Scientist: A phenylalanine flanked by arginines marks this site on the target, a bacterial winged helix-turn-helix transcriptional regulator. The binder is a nanobody.

Target sequence: MKNAIEFNPYSKACPSREVLGEVGNLWSVLIIVSLSDGPLRFGQLQSRIEGISNRMLTQTLRNLERDGLILRTQLPEVPPRVEYSLTDLGTHMLKPLSQVEKWVLQYMPQIMENREKYDAIVAE

Starting nanobody: QVQLQESGGGLVQAGGSLRLSCAVSGSGFIILAVDWYRQAPGKQRELVASLIGDDDTSYADSVKGRFTITRDNAKNTVYLQMNSLKPEDTAVYYCHAEVLSERNKDNEYDYWGQGTQVTVSS

Backbone model:
């Protein structure tokens, strides 16, 4: 068995492709950025991320936990409850994801103008 | 408080079928996900099947095509249909649920059943 593993996200079978898709996902970006100021509970994440369903939040959190980007911790309360936080790896990823978010917000007016121009041409 | 009770385990010949049930009892919660895990003697517990919400299913590669997870919301019961059973499927099977409190929707909890033995003879 070969010990050297070569990761290629352009290969359909490579697991790096799944990771790239997950961290490029809207909900993953918003979850990771939301956790930048400290741990949050499920309902706090759902409130910050308008429109995310219970199902989607649960699935996305499981994917991020599986990849080691977040940590799921049961708090020592009565009754005990769960919160989510960034791992060291998740914190390392915060900068690139925050830059993508900032780019989108900065250029949304130009993007909206471009969409309108395109839609007018296609409607002809 | 939420409690999980598994049933449906037993002894079956290779190639046979079993249906496990996980009855979820209690009130004041929303089920986010229900999973089936198994633990064979001398091995670590492994995830076998997941059901997120009502219809988002996933399976371990070793059971794909043979096992099916379903949910009956009226009975608060989740089923694992196990077909074409193999001796390597022999394990204690555990139901696990992630739930959200209705009273405080910030609060998520984990619950585990006590397990049910599945033995597949060759």
């Amino acid at each position: 068995m070969k010990n050297a593993i070569e990761f290629n996200p352009y290969s359909k079978a490579c697991p790096s492709r799944e990771v790239l898709g997950e961290v490029g996902n809207l909900w993953s970006v918003l979850i990771i950025v939301s956790l930048s100021d400290g741990p949050l509970r499920f309902g706090q994440l759902q409130s910050r991320i308008e429109g995310i369903s219970n199902r989607m939040l649960t699935q996305t959190l499981r994917n991020l936990e599986r990849d080691g980007l977040i940590l799921r911790t049961q708090l020592p309360e009565v009754p005990p409850r769960v919160e989510y936080s960034l791992t060291d790896l998740g914190t390392h990823m915060l900068k690139p994801l925050s830059q993508v978010e900032k780019w989108v917000l900065q250029y949304m007016p130009q993007i909206m103008e471009n969409r309108e121009k395109y839609d007018a041409i296609v409607a002809e | 408080q939420v409690q999980l009770q598994e049933s449906g385990g037993g002894l079956v010949q290779a190639g046979g079928s079993l249906r496990l049930s996980c009855a979820v009892s209690g009130s004041g919660f929303i089920i986010l996900a229900v999973d089936w895990y198994r633990q064979a003697p001398g091995k670590q517990r492994e995830l076998v099947a997941s059901l997120i919400g009502d219809d988002d299913t996933s399976y371990a590669d070793s059971v794909k095509g043979r096992f099916t997870i379903t949910r009956d919301n009226a009975k608060n019961t989740v089923y694992l249909q196990m077909n074409s059973l193999k001796p390597e499927d022999t394990a204690v099977y555990y139901c696990h649920a992630e739930v959200l409190s209705e009273r405080n929707k910030d609060n998520e909890y984990d619950y585990w059943g006590q397990g049910t033995q599945v033995t597949v003879s060759s």

Colleague: That is the target's Phe42, numbering sequentially along each chain rather than by an antibody scheme. The structures and binding effects here, however plausible, are all computed rather than measured.

Scientist: The binder's Glu98, in CDR3, forms a salt bridge with target Arg62. Does E98I sacrifice binding strength?

Colleague: Yes, predicted strength falls steeply, and no reliable binding pose emerges. Isoleucine cannot pair with a positive charge, so it probably leaves Arg62 short of a partner.

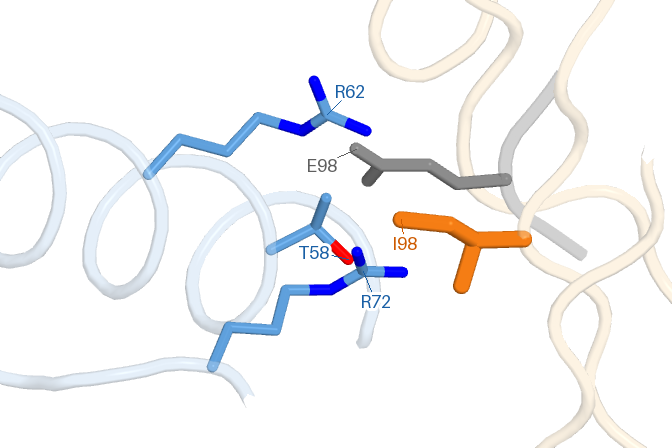
E98I beside target Thr58, Arg62 and Arg72, with the old side chain gray, the new one orange and target residues blue. Throughout, dashed lines are the polar contacts of just the one model drawn; a bond that most other predictions lack is treated as absent in the text.

Scientist: Asp110, also in CDR3, pairs with target Arg72. Hypothetically, would D110E make binding worse or better?

Colleague: Far worse, by prediction, with no trustworthy pose. The charge is unchanged, so the extra methylene may fit poorly here.

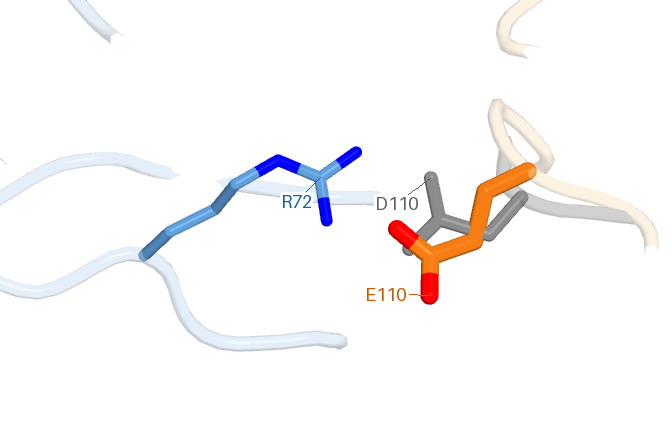
D110E laid onto the template's pose, near target Arg72.

Scientist: In CDR1, Leu32 rests against target Phe42 and Asn54, while Asp56 in CDR2 lies against target Arg55 and pairs with its charge. Can you tell me whether L32Y/D56R damages the interface?

Colleague: Yes, modelled binding suffers badly, and the new contacts are uncertain. An arginine facing Arg55 should be repelled, and tyrosine may be too bulky, but the two effects cannot be separated.

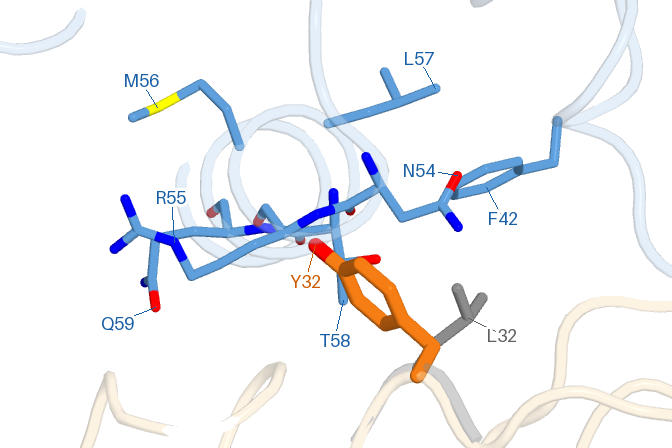
L32Y laid onto the template's pose, with target residues including Phe42, Asn54 and Arg55.

Scientist: Next to the binder's Leu32, Ala33 only grazes target Thr58 and Arg62. Does L32F/A33P cost binding strength?

Colleague: Yes, a large loss is predicted, without a dependable pose. The aromatic ring could crowd Phe42, or proline could distort CDR1 by restricting its backbone.

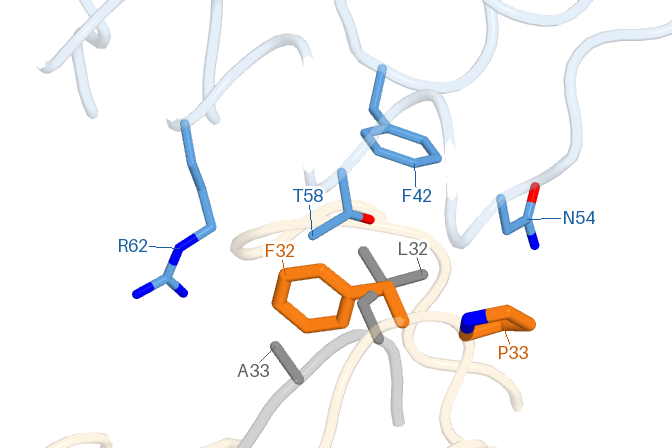
L32F/A33P beside target Phe42, Asn54, Thr58 and Arg62.

Scientist: Target Arg62 also takes a salt bridge from the binder's Asp35 and a hydrogen bond from its Ser50. Would D35Y/S50Y make a worse binder or a better one?

Colleague: A much worse one in the predictions, which cannot place it with confidence. Two large rings replace small polar groups, plausibly crowding the arginine while removing a countercharge.

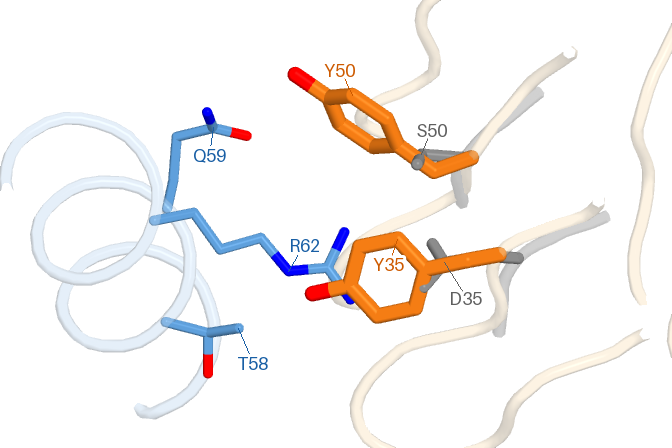
D35Y/S50Y laid onto the template's pose, near target Thr58, Gln59 and Arg62.

Scientist: Tyr109 in CDR3 lies along a target loop, touching Pro79, Pro80 and Arg81. Could you say whether Y109T harms the interface?

Colleague: Yes, binding is expected to suffer greatly, and the pose is unresolved. Aromatic rings sit well against prolines, and threonine probably offers too little surface to cover this loop.

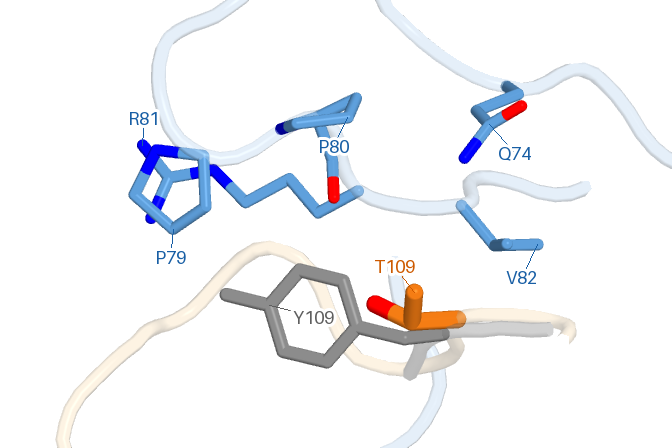
Y109T laid onto the template's pose, with target residues including Pro79, Pro80 and Arg81.

Scientist: In CDR2, Ile52 nestles against target Arg55, Thr58 and Gln59, while Asp55 hardly reaches that arginine. Does I52N/D55S give up strength?

Colleague: Yes, a great deal of predicted strength, and no clear pose remains. Asparagine may be a poor substitute for isoleucine's nonpolar surface, though losing a negative charge near Arg55 could also contribute.

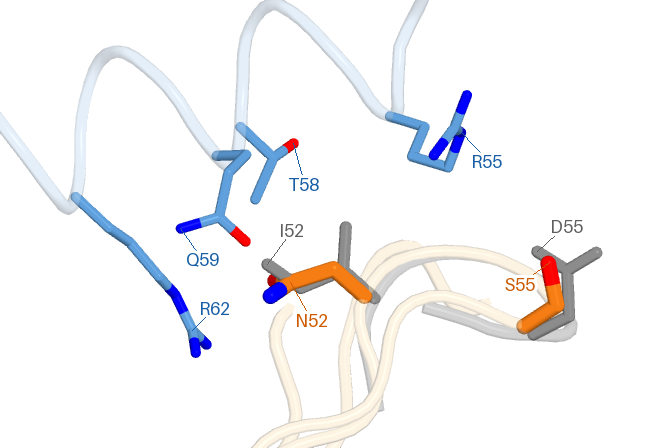
I52N/D55S laid onto the template's pose, near target Arg55, Thr58, Gln59 and Arg62.

Scientist: Asp106 in CDR3 touches target Gly43 and forms a salt bridge with Arg41, while the binder's Tyr109 covers the proline loop. Would D106N/Y109Q weaken binding or strengthen it?

Colleague: It weakens computed binding sharply, leaving the contacts in doubt. A charge pair and an aromatic face disappear together, and either could be responsible.

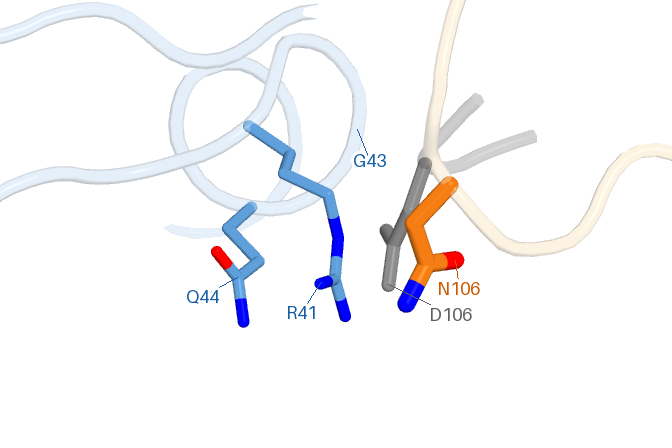
D106N laid onto the template's pose, near target Arg41, Gly43 and Gln44.

Scientist: The binder's Leu100 leans on target Phe42, and its Ala33 sits just within reach of Thr58 and Arg62. Can you tell whether A33E/L100V damages the interface?

Colleague: Yes, severe damage is predicted, with no settled pose. Glutamate might lack room despite the nearby arginine, or the shorter valine might fall away from Phe42. The starting design remains our template, the best so far.

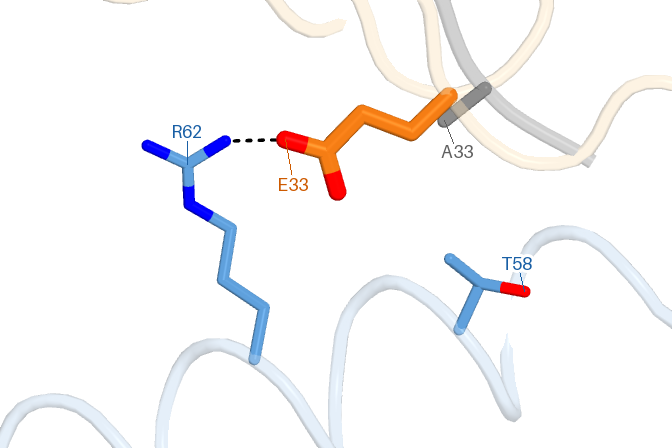
A33E beside target Thr58 and Arg62.

Scientist: Lys105 in CDR3 just brushes target Gly43. Does K105G sacrifice binding strength?

Colleague: No, predicted strength improves, and this variant becomes the template. Glycine also makes only glancing contact, and the binder's Asn107 stops resting on target Arg81, so the contacts do not explain the gain. Removing a positive charge near an arginine-rich surface may help, as may glycine's backbone freedom.

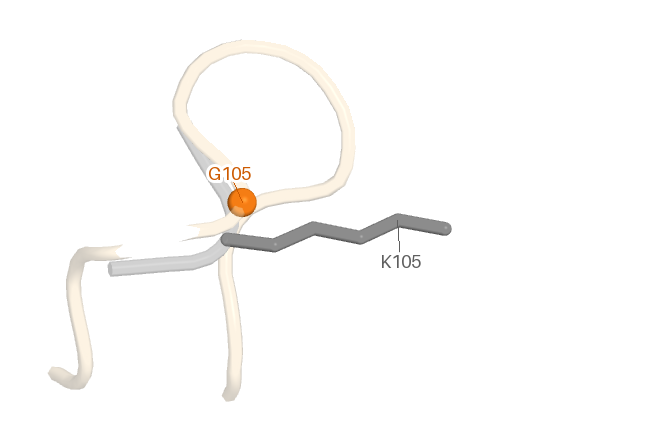
K105G, with no target residue close enough to be drawn.

Scientist: In this template, the binder's Asp35 still pairs with target Arg62. Would D35W be worse for binding or better?

Colleague: Far worse, as modelled, and without a credible pose. This mutation isolates position 35, suggesting that it needs the negative charge, a small side chain, or both.

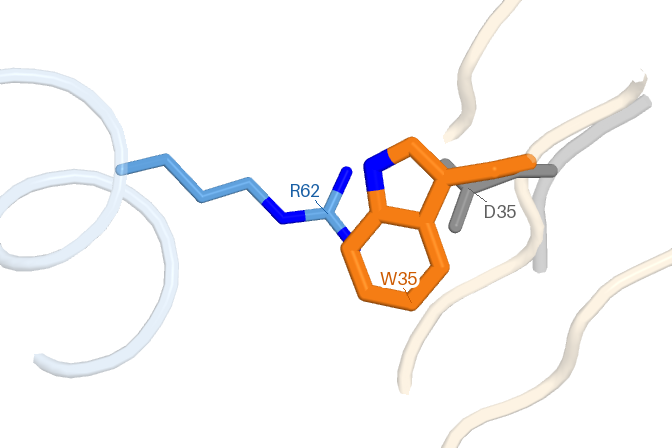
D35W laid onto the template's pose, near target Arg62.

Scientist: The binder's Tyr109 now contacts target Pro79 and Pro80. Would you be able to say whether Y109R hurts the interface?

Colleague: Yes, predicted binding suffers heavily, and the arrangement becomes uncertain. Arginine is large but lacks the aromatic ring, and its charge is probably unwelcome among the target's own arginines.

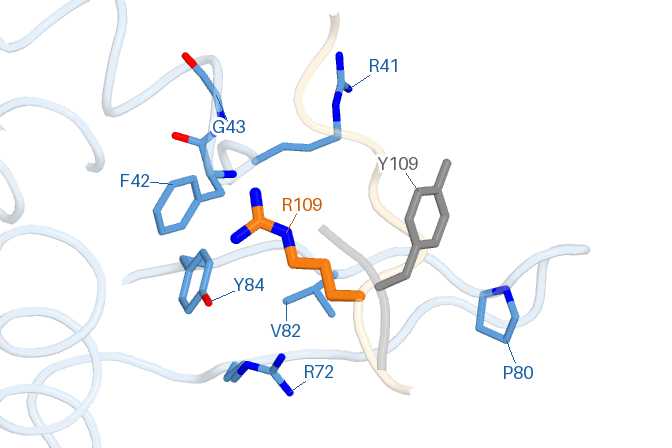
Y109R laid onto the template's pose, with target residues including Arg41, Phe42, Arg72 and Pro80.

Scientist: The template's Asn107 hydrogen-bonds to target Arg41, while its Asp110 pairs with Arg72 and hydrogen-bonds to Gln74. Does N107D/D110V cost strength?

Colleague: No, computed binding improves, and both mutations join K105G in the template. Asp107 forms salt bridges with target Arg41 and Arg81 and lies against the latter. Val110 meets target Gln74 and makes a backbone-to-backbone hydrogen bond with Pro80. The binder's Glu98, Glu108 and Tyr111 gain packing against target Arg72, Tyr84 and Pro79 respectively, while Tyr109 leaves Pro80.

An acid between two arginines is a plausible benefit, and valine favors an extended backbone that may suit the new hydrogen bond. Neither mutation can take sole credit, but the salt bridge from position 110 appears dispensable in this combination.

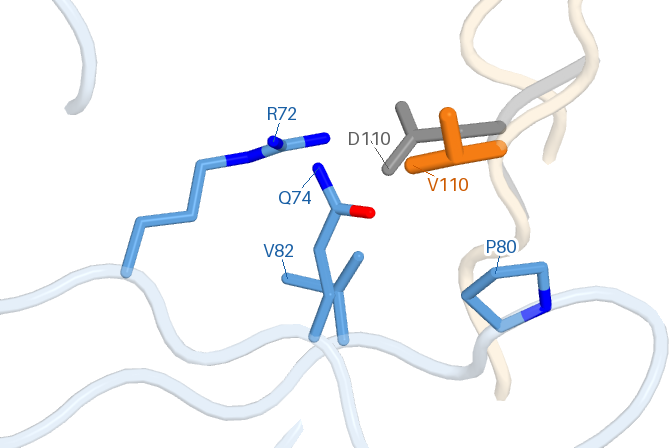
D110V beside target Arg72, Gln74, Pro80 and Val82.

Scientist: Ile30 in CDR1 scarcely meets target Asn54, and Tyr111 in CDR3 now rests on target Pro79. Hypothetically, would I30Y/Y111M bind worse or better?

Colleague: Worse, by prediction. Tyr30 settles against Asn54, and Met111 keeps the Pro79 contact. The binder's Val2 also reaches Pro79, and its Val110 gains packing with target Pro80 and Val82. However, in CDR2, Ser50 loses its hydrogen bond to target Arg62, and Ile52 parts from Gln59. Those losses may outweigh the added contacts.

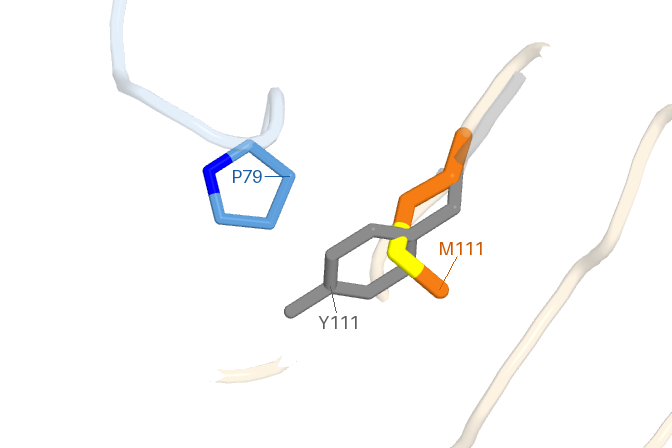
Y111M beside target Pro79.

Scientist: The binder's Leu32 still sits against target Phe42 and Asn54. Can you tell me whether L32I damages the interface?

Colleague: Yes, modelled binding suffers greatly. Isoleucine touches the same two residues, while the binder's Asp106 gains contact with target Gln44 and its Glu108 loses packing against Tyr84. These small shifts hardly explain so large a drop. Perhaps branching closer to the backbone fits this spot poorly.

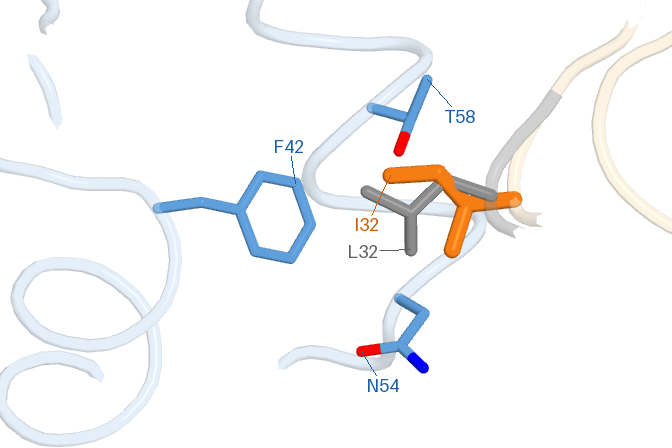
L32I beside target Phe42, Asn54 and Thr58.

Scientist: Take that same leucine together with the binder's Ala33, which still skims target Thr58 and Arg62. Does L32W/A33T sacrifice strength?

Colleague: Yes, expected strength drops a long way, and no pose is convincing. Both side chains grow, so crowding is plausible. Every variant replacing Leu32 fares badly, although only L32I tests the position alone.

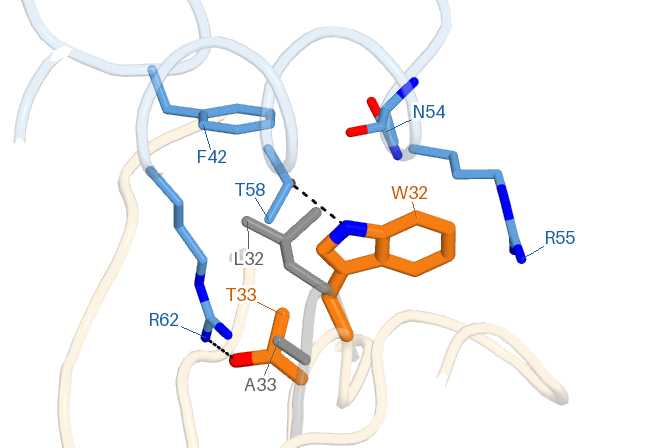
L32W/A33T beside target Phe42, Asn54, Arg55, Thr58 and Arg62.

Scientist: The template's Tyr109 lies against target Pro79 and Arg81. Would Y109H make binding worse or better?

Colleague: Worse, in the predictions. Histidine keeps both contacts and adds hydrogen bonds to the backbone of target Pro79 and Pro80. But the binder's Asp107 loses its salt bridge to Arg81, and its Glu108 loses packing against Tyr84. The smaller ring may preserve the local fit while supporting its neighbors less well.

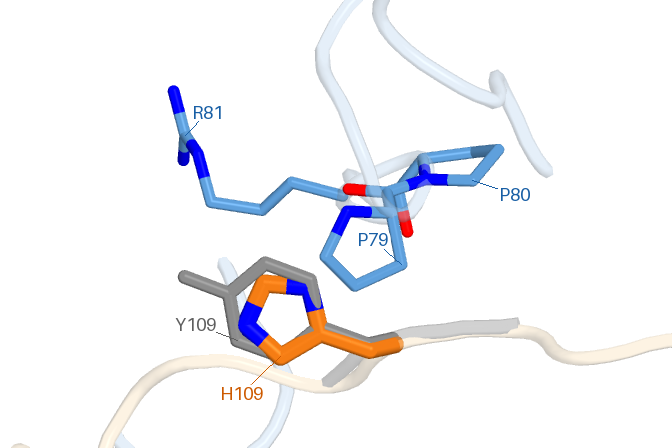
Y109H beside target Pro79, Pro80 and Arg81.

Scientist: Which design comes out best overall?

Colleague: The one carrying K105G/N107D/V110 in CDR3, from K105G followed by N107D/D110V. It is predicted to bind far better than the start, with a confidently modelled interface.

Final sequence: QVQLQESGGGLVQAGGSLRLSCAVSGSGFIILAVDWYRQAPGKQRELVASLIGDDDTSYADSVKGRFTITRDNAKNTVYLQMNSLKPEDTAVYYCHAEVLSERNGDDEYVYWGQGTQVTVSS

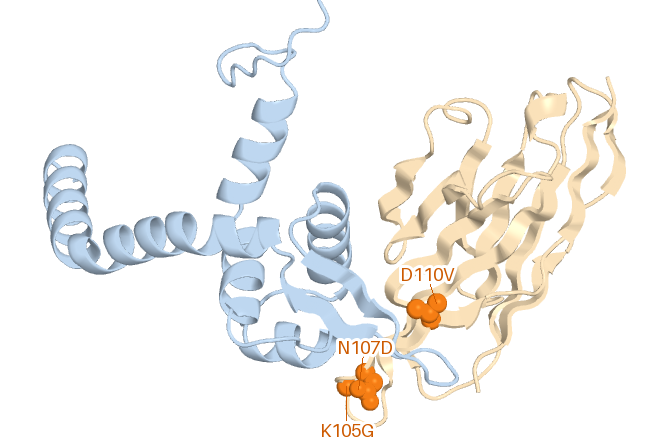
The whole final complex, with the target pale blue, the binder pale orange and the side chains that differ from the start as orange spheres.

Scientist: So what does this target want from a binder?

Colleague: The predictions favor acids placed against its arginines. The binder's Asp35 and Glu98, helped by Ser50, surround target Arg62, and replacing either acid alone with a nonpolar residue is very costly. Its Asp56 meets Arg55, Asp106 and Asp107 share Arg41, and Asp107 also reaches Arg81. Its Glu108, which no variant tests, joins Glu98 at Arg72 and hydrogen-bonds to target Tyr84 and the backbone of Val82.

Between those charges, they favor closely fitted nonpolar side chains on the binder: Leu32 and Leu100 against Phe42, Ile52 along the helix bearing Arg55 and Arg62, and Tyr109 and Tyr111 on the proline loop. The evidence is clearest for Leu32 and Tyr109, since the others change only in combination. Glycine is preferred to lysine at binder position 105, and valine works at 110 alongside Asp107.

They argue against bulky rings crowding Arg62, added positive charge facing the arginines, and loss of the tyrosine at 109. Even conservative mutations such as L32I and D110E bring large predicted losses, so shape seems to matter along with chemistry.